# Fitting a helical minibinder to a Bergeyella zoohelcum IPExxxVDY family protein

The site on this IPExxxVDY family protein from Bergeyella zoohelcum posed a mixed chemical problem. A helix rich in aromatic residues lay beside charged loops and a stretch of strand with accessible backbone, so a binder had to cover greasy surface while accommodating the polar groups around it. All structures and binding outcomes described here were computed, and none was measured in an assay.

Target sequence: MKEPLILQFDEHEAEPISIGLLSLVKKLPDYEFFYKVNQLNSFQFSRVDDLVLHGQYYSYTFAVYYACSVEHKTGFYIISNRSIASEQIHPITEFFIDEQEVKFLLNNYQEVEFIIKTTDFCPSFSVILFPENSTFAIKELSIHQGEELYNTLFYYE

Starting binder, 74 residues: DQELKNLLAMNLRWVKFDSGKVREKLADLQEAIEAGSSDERVNGIAKVALQLAERVRDLVDDAIAMIREILANS

In silico complex, binder last:
């Protein structure tokens, strides 16, 4: 058995994750939006297990939608940016806290309805067809190791 | 008309999924009450169950409207 290659310590630094930012021109119920999306694509989004984040005082739940594209050999996760539920998990004993009942995955992008990631973490977001005049152009954002969202997206499965 | 039925079918998939989540959380609530958990613990679970149940209610309201329209067109 060969010895494994010795990796430098700084190579523990993972590559950035590319995500797509999706803003809706007009808000629709999620089932209606994804119905329209599913009509346009060869792959079908469906609801899968929720993403759960634990804060200091609250546990937050985010809706997750998944489609597998055989044609493009990748999976697409579309994740609600705004939490759909929260559970208080610790008493609030401080007069001022930084945590609220509603959480956004991207707090600086509260207008974003969904974020998009692929199973291979590549930025192939333009593959997904959306209904005409339903969304703004998808913005791409890189998430780096050390950001809270990085671990959340990397280990969700 | 077929379009409306297809949209209803999509809605009902969400109803099925979210109703499952409500059932799980209500079971957690029942277990916490029966175990004599603190009021804080019980209320925390109850609040989440309510949030999820309100999502299901909104989905079902939409489903009812679509069903009524289907029946009116039949």
């Amino acid at each position: 058995m060969k010895e494994p290659l010795i990796l430098q310590f700084d190579e523990h630094e993972a590559e950035p994750i590319s995500i797509g930012l999706l803003s809706l021109v007009k808000k629709l119920p999620d089932y209606e939006f994804f119905y329209k999306v599913n009509q346009l694509n060869s792959f079908q989004f469906s609801r899968v297990d929720d993403l759960v984040l634990h804060g200091q005082y609250y546990s937050y739940t985010f809706a997750v939608y998944y489609a597998c594209s055989v044609e493009h050999k990748t999976g697409f996760y579309i994740i609600s940016n705004r939490s759909i539920a929260s559970e208080q998990i610790h008493p609030i004993t401080e007069f001022f806290i930084d945590e609220q009942e509603v959480k956004f995955l991207l707090n600086n992008y509260q207008e974003v309805e969904f974020i998009i990631k692929t199973t291979d973490f590549c930025p192939s977001f333009s593959v997904i067809l959306f209904p005409e005049n339903s969304t703004f152009a998808i913005k791409e954002l890189s998430i780096h190791q050390g950001e809270e969202l990085y671990n959340t997206l990397f280990y969700y499965e | 008309d077929q379009e409306l039925k297809n949209l209803l079918a999509m809605n009902l998939r969400w109803v099925k999924f979210d109703s499952g989540k409500v059932r799980e959380k209500l079971a957690d609530l029942q277990e916490a009450i029966e175990a004599g958990s603190s009021d804080e613990r019980v209320n925390g679970i109850a609040k989440v169950a309510l949030q999820l149940a309100e999502r299901v209610r909104d989905l079902v309201d939409d489903a009812i409207a679509m069903i009524r329209e289907i029946l009116a067109n039949s």

In the starting model, binder helix 1 ran across target Tyr31, Phe34 and Tyr35 to the loop bearing Arg47. Helix 2 followed the target strand from Ile84 to Glu87 and also reached Tyr31. Each mutant was made from, and compared with, the best design so far, called the template.

## p.Asn11Leu and p.Lys47Arg

The binder was changed by p.Asn11Leu and p.Lys47Arg, with no net effect on predicted binding. On helix 1, leucine lay against target Tyr31 as asparagine had, although binder Met10 lost contact with that ring. On helix 2, arginine gave up the lysine's salt bridge to target Glu101 and only grazed Gln88. Neither mutation was kept.

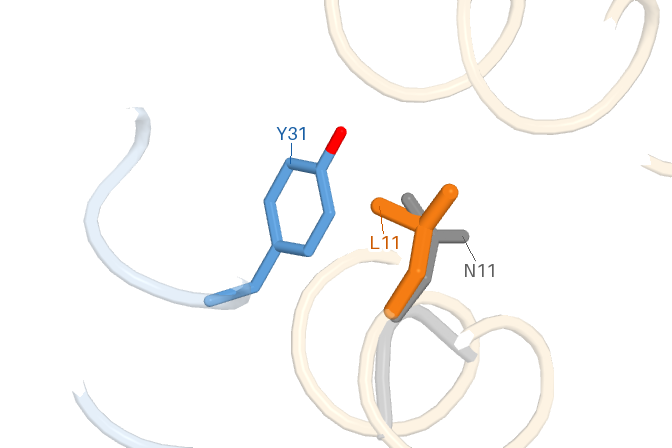
Binder p.Asn11Leu beside target Tyr31, with the old side chain gray, the new one orange and the target blue. These views use one predicted model apiece and draw its polar contacts as dashes; a bond that most other predictions lack is treated as absent in the text.

## p.Phe17Tyr

The p.Phe17Tyr mutant was predicted to be affinity-neutral and was set aside. Binder Phe17, on helix 1, had rested on target Arg47 and Val48. Tyrosine exchanged Val48 for Asp50, hydrogen bonding to its side chain and backbone, while binder Gln51 came off target Ala85. The new bonds may only have repaid the cost of stripping water from the hydroxyl.

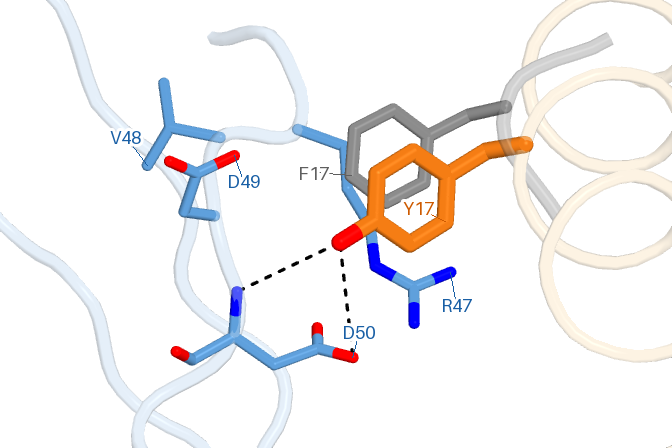
Binder p.Phe17Tyr with target Arg47, Val48, Asp49 and Asp50.

## p.Trp14Phe

With p.Trp14Phe, predicted binding improved greatly, and this mutant became the template. The helix 1 tryptophan had contacted target Tyr31, Phe34 and Tyr65. Phenylalanine retained both tyrosines and touched Asp30 in place of Phe34, while binder Gln51 lost its contact with target Ala85. The smaller ring perhaps seated more comfortably, though the contacts alone did not explain so large a gain.

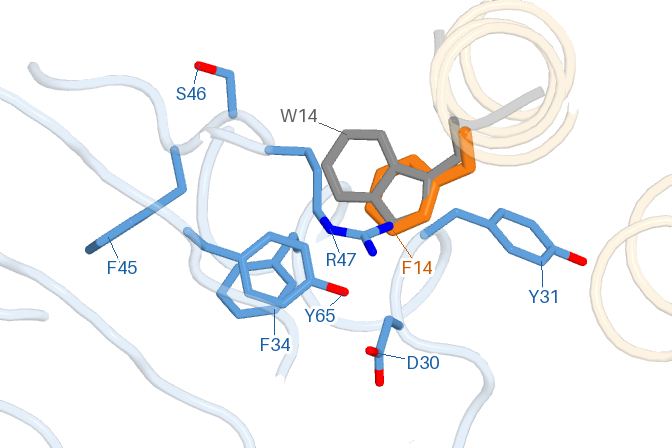
Binder p.Trp14Phe among target Asp30, Tyr31, Phe34, Arg47 and Tyr65.

## p.Glu3Asp and p.Lys47Gln

Modelling p.Glu3Asp with p.Lys47Gln gave essentially unaltered binding, so the template stood. Near the start of helix 1, aspartate kept the glutamate's contact with target Tyr35 and added hydrogen bonds to Tyr35 and Gln39. Binder Gln51 regained target Ala85, but neutral Gln47 could not maintain the salt bridge to target Glu101. These changes may have cancelled, or each mattered little.

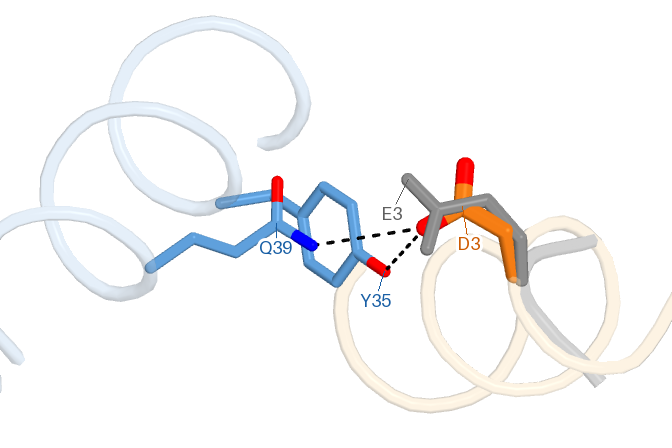
Binder p.Glu3Asp with target Tyr35 and Gln39.

## p.Phe17Tyr alongside Phe14

The binder was again changed by p.Phe17Tyr, now with Phe14 present, and no net effect on binding was predicted. The ring once more shifted its packing from target Val48 to Asp50 while staying on Arg47. It hydrogen bonded to the backbones of Val48 and Asp50 and to the Asp50 side chain, with no evident benefit. Phenylalanine stayed.

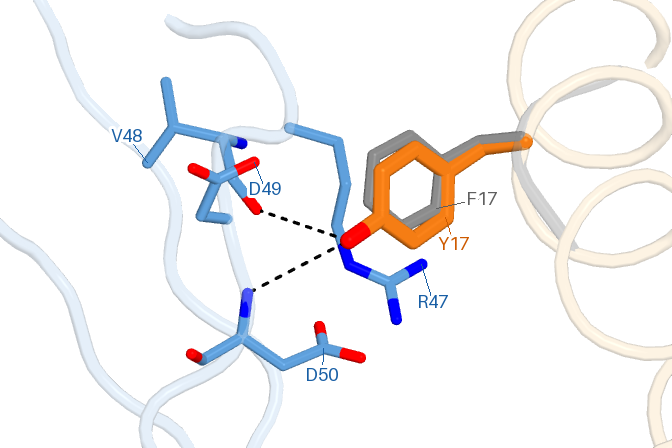
Binder p.Phe17Tyr against the target loop from Arg47 to Asp50.

## p.Lys21Glu

The charge reversal p.Lys21Glu was classed as neutral for predicted affinity and was not kept. The helix 1 lysine had merely brushed target Asp50. Glutamate formed a salt bridge with target Arg47 but also sat near the negative Asp50, so repulsion plausibly offset attraction. Binder Val48 also lost contact with target Ser86.

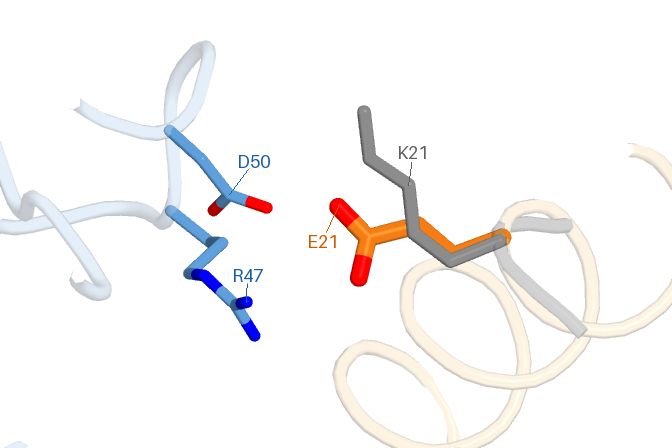
Binder p.Lys21Glu with target Arg47 and Asp50.

## p.Val48Arg and p.Arg55Tyr

Together, p.Val48Arg and p.Arg55Tyr weakened predicted binding, and both helix 2 mutations were dropped. Valine had lain against target Ser86 and Glu87; arginine kept Glu87 and hydrogen bonded to Thr61. Binder Arg55 had covered target Ile84, despite the like charge of Arg47 nearby, whereas tyrosine scarcely reached Asp30. Lost packing along the strand was a plausible cause, but neither mutation was tested alone.

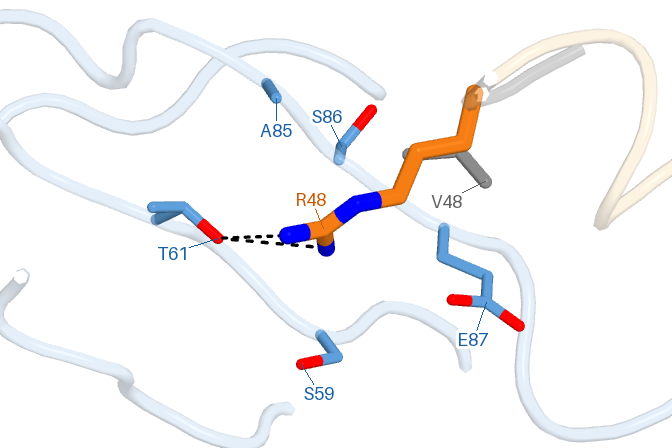
Binder p.Val48Arg with target Thr61, Ala85, Ser86 and Glu87.

## p.Glu40Leu and p.Leu59Arg

The prediction for p.Glu40Leu with p.Leu59Arg was improved binding, making this the new template. At one end of helix 2, glutamate had touched only target Pro91, while leucine spread across Gln88, His90 and Pro91. Further along, arginine preserved the old leucine's contact with target Tyr31 and added a salt bridge to Asp30.

Binder Phe14 also gained target Phe34 and Arg47. Against that, binder Asp18 came near the like charge of target Asp30, and binder Lys25 lost its bridge to target Glu87. Broader packing, the new ion pair or both could have produced the gain.

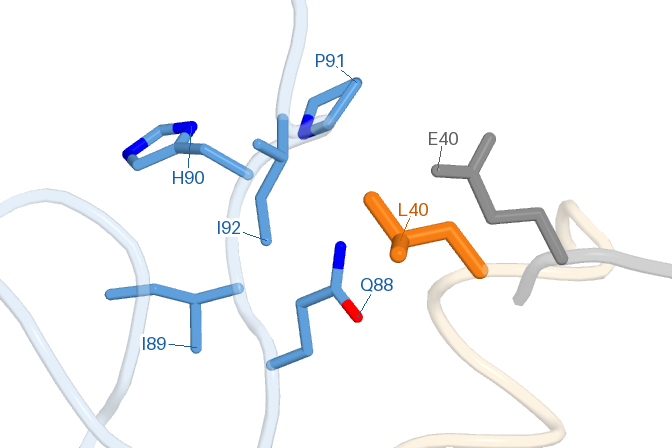
Binder p.Glu40Leu with target Gln88, His90 and Pro91.

## p.Phe17Trp and p.Arg59Met

Introducing p.Phe17Trp and p.Arg59Met had no net effect on computed binding, and the template was retained. Tryptophan covered target Arg47 and Val48 as phenylalanine had. Methionine stayed on target Tyr31 without the bridge to Asp30. Binder Met10 and Phe14 lost target Tyr31 and Arg47, respectively, while binder Asp18 moved clear of Asp30. The bridge therefore looked dispensable, unless the other changes compensated.

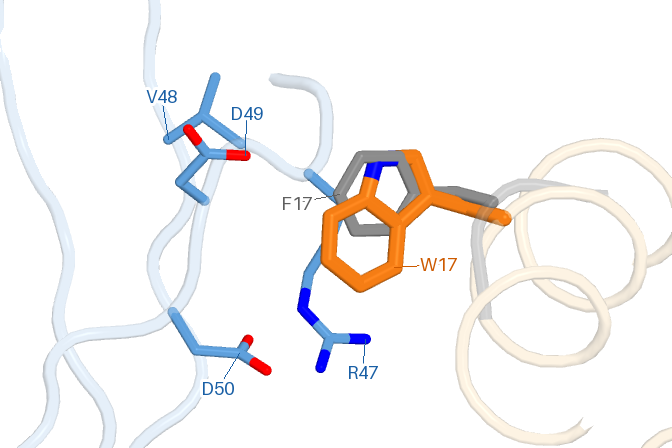
Binder p.Phe17Trp with target Arg47, Val48, Asp49 and Asp50.

## p.Asn11Tyr

The p.Asn11Tyr mutant was predicted to be strongly affinity-reducing and was discarded. Tyrosine, like asparagine, contacted target Tyr31, and binder Met10 lost its hold on that ring. The neutral mutant carrying Leu11 had shown the same pattern, so contacts did not explain the drop. A rigid aromatic ring may simply have been too bulky here.

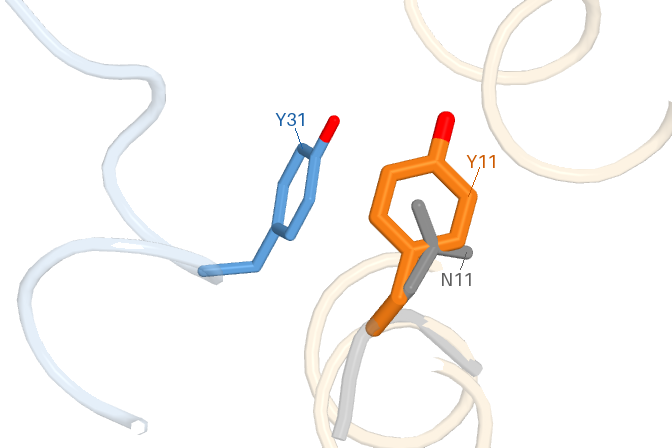
Binder p.Asn11Tyr beside target Tyr31.

## p.Ile45Gln and p.Gln51Phe

With p.Ile45Gln and p.Gln51Phe, predicted binding fell far below that of the template, which stayed in place. On helix 2, Ile45 had only skimmed target Glu87, whereas Gln51 had rested on target Ala85 and hydrogen bonded to the Ser86 backbone. The mutant could not be placed reliably, leaving its contacts unknown. A phenylalanine side chain cannot make that bond, but losing isoleucine might also have unsettled the binder's own packing.

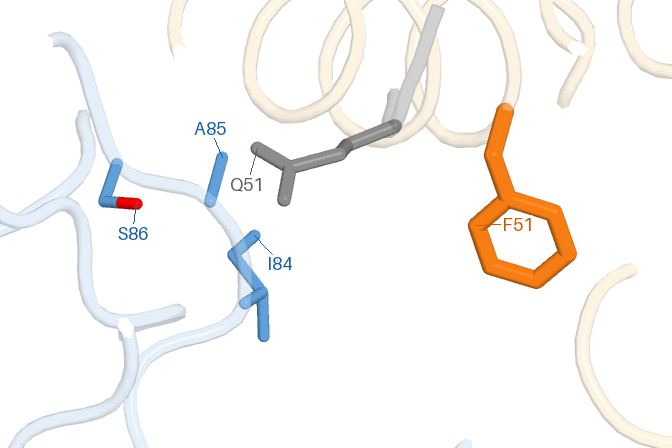
Binder p.Gln51Phe laid onto the template's pose, with target Ile84, Ala85 and Ser86.

## p.Leu7Val and p.Phe17Tyr

Modelling p.Leu7Val with p.Phe17Tyr gave impaired binding, and neither was carried forward. On helix 1, leucine had spanned target Tyr31, Glu32 and Tyr35, and the shorter valine lost Glu32. Tyrosine kept the packing on target Arg47 and Val48 and bonded to the Val48 backbone. Because it had been neutral on earlier templates, suspicion fell on valine, also a poorer helix former, though that mutation was never isolated.

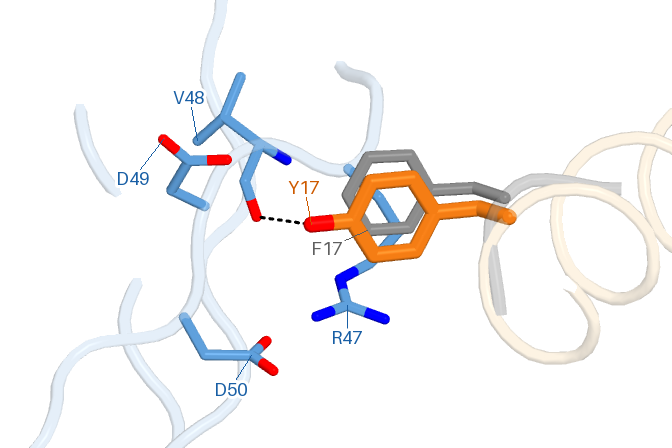
Binder p.Phe17Tyr near target Arg47, Val48 and Asp50.

## p.Asn6Leu

Changing the binder by p.Asn6Leu made no net difference to predicted binding. Both side chains leaned from helix 1 onto target Tyr35, and extra hydrophobicity apparently bought nothing there. Asparagine was retained.

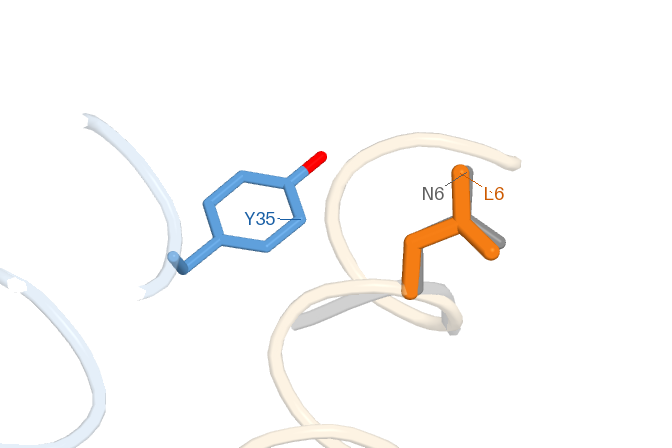
Binder p.Asn6Leu beside target Tyr35.

## p.Leu52Phe

The p.Leu52Phe mutant was computed to be affinity-neutral and was not adopted. On helix 2, phenylalanine covered target Ile84 and Ala85, as leucine had. Binder Lys21 switched its salt bridge from target Asp49 to Asp50, binder Glu3 gained a hydrogen bond to target Gln39, and binder Arg55 lost one to target Tyr65. This looked like an even exchange.

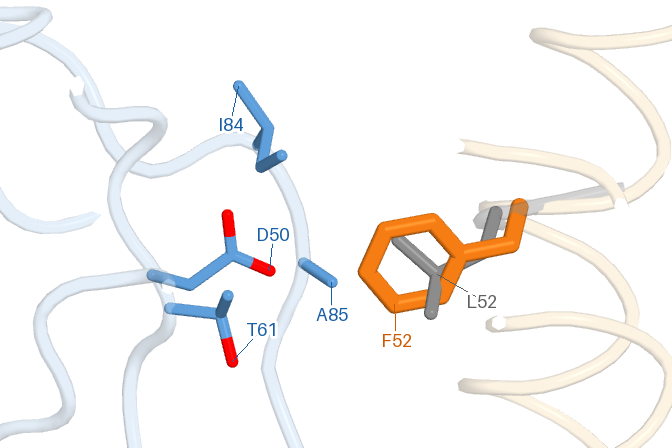
Binder p.Leu52Phe with target Asp50, Thr61, Ile84 and Ala85.

## p.Asp18Arg

For p.Asp18Arg, predicted binding was greatly weakened, and the template stood. The helix 1 aspartate had paired with target Arg47, although it also lay near Asp30. No trustworthy complex emerged with arginine, which presumably replaced that attraction with repulsion and needed more room.

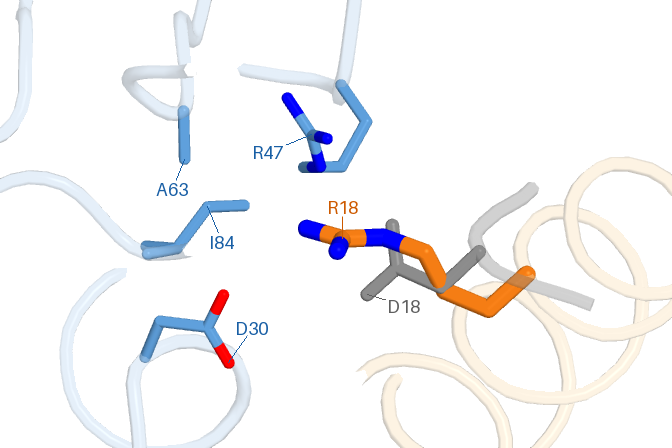
Binder p.Asp18Arg laid onto the template's pose, with target Asp30, Arg47, Ala63 and Ile84.

## p.Gln51Arg

The prediction for p.Gln51Arg was impaired binding, so glutamine stayed. Arginine still lay on target Ala85 but lacked the hydrogen bond to the Ser86 backbone. Binder Leu52 lost target Ala85, and binder Arg55 lost its bond to target Tyr65. A restored bridge from binder Lys25 to target Glu87 apparently could not compensate for the poorer fit along the strand.

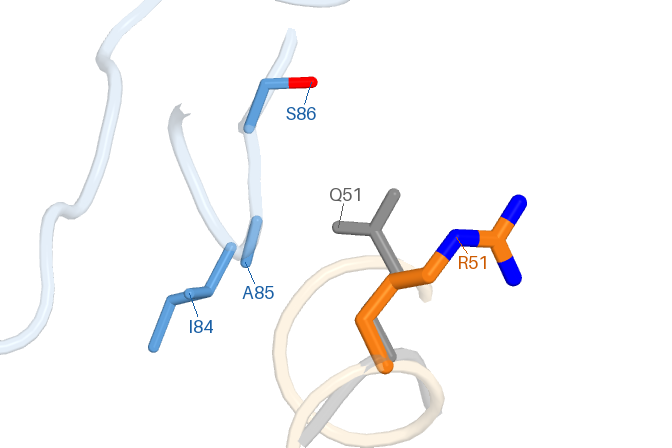
Binder p.Gln51Arg with target Ile84, Ala85 and Ser86.

## p.Asp18Tyr

The binder was changed by p.Asp18Tyr, and a large impairment of predicted binding followed. The mutant had no dependable placement and was rejected. Tyrosine could not replace the aspartate's salt bridge to target Arg47. Since neutral and positive replacements both fared badly, loss of the small acidic group seemed a better explanation than repulsion alone, though charge and size were not separated.

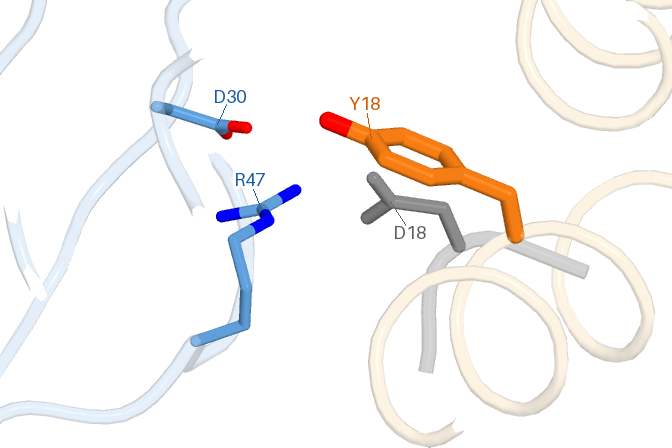
Binder p.Asp18Tyr laid onto the template's pose, with target Asp30 and Arg47.

## p.Trp14Phe, p.Glu40Leu and p.Leu59Arg combined

The best design overall carried these three mutations. Its predicted binding was far better than that of the starting binder, and its interface was modelled with confidence.

Final sequence: DQELKNLLAMNLRFVKFDSGKVREKLADLQEAIEAGSSDLRVNGIAKVALQLAERVRDRVDDAIAMIREILANS

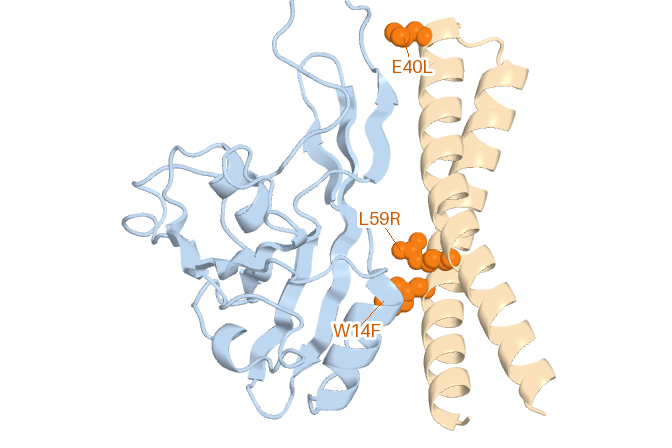
The whole final complex, with the target pale blue, the binder pale orange and the side chains of p.Trp14Phe, p.Glu40Leu and p.Leu59Arg as orange spheres.

On binder helix 1, the predictions favored nonpolar side chains of moderate size over the target's aromatic patch: phenylalanine rather than tryptophan at 14 and probably leucine at 7, with the untested Met10 between them. They also favored aspartate at 18, opposite target Arg47. Position 17 tolerated different aromatic rings, and extra hydrogen bonds there brought no gain.

On helix 2, they favored glutamine at 51 to meet the target's strand backbone, with Val48 and Arg55 retained along the same strand. Leucine at 40, against the target's Pro91 loop, and arginine at 59, beside target Asp30 and Tyr31, were favored as a pair. In the binder, the predictions argued against tyrosine at 11, bulky non-acidic residues at 18, and giving up the amide at 51.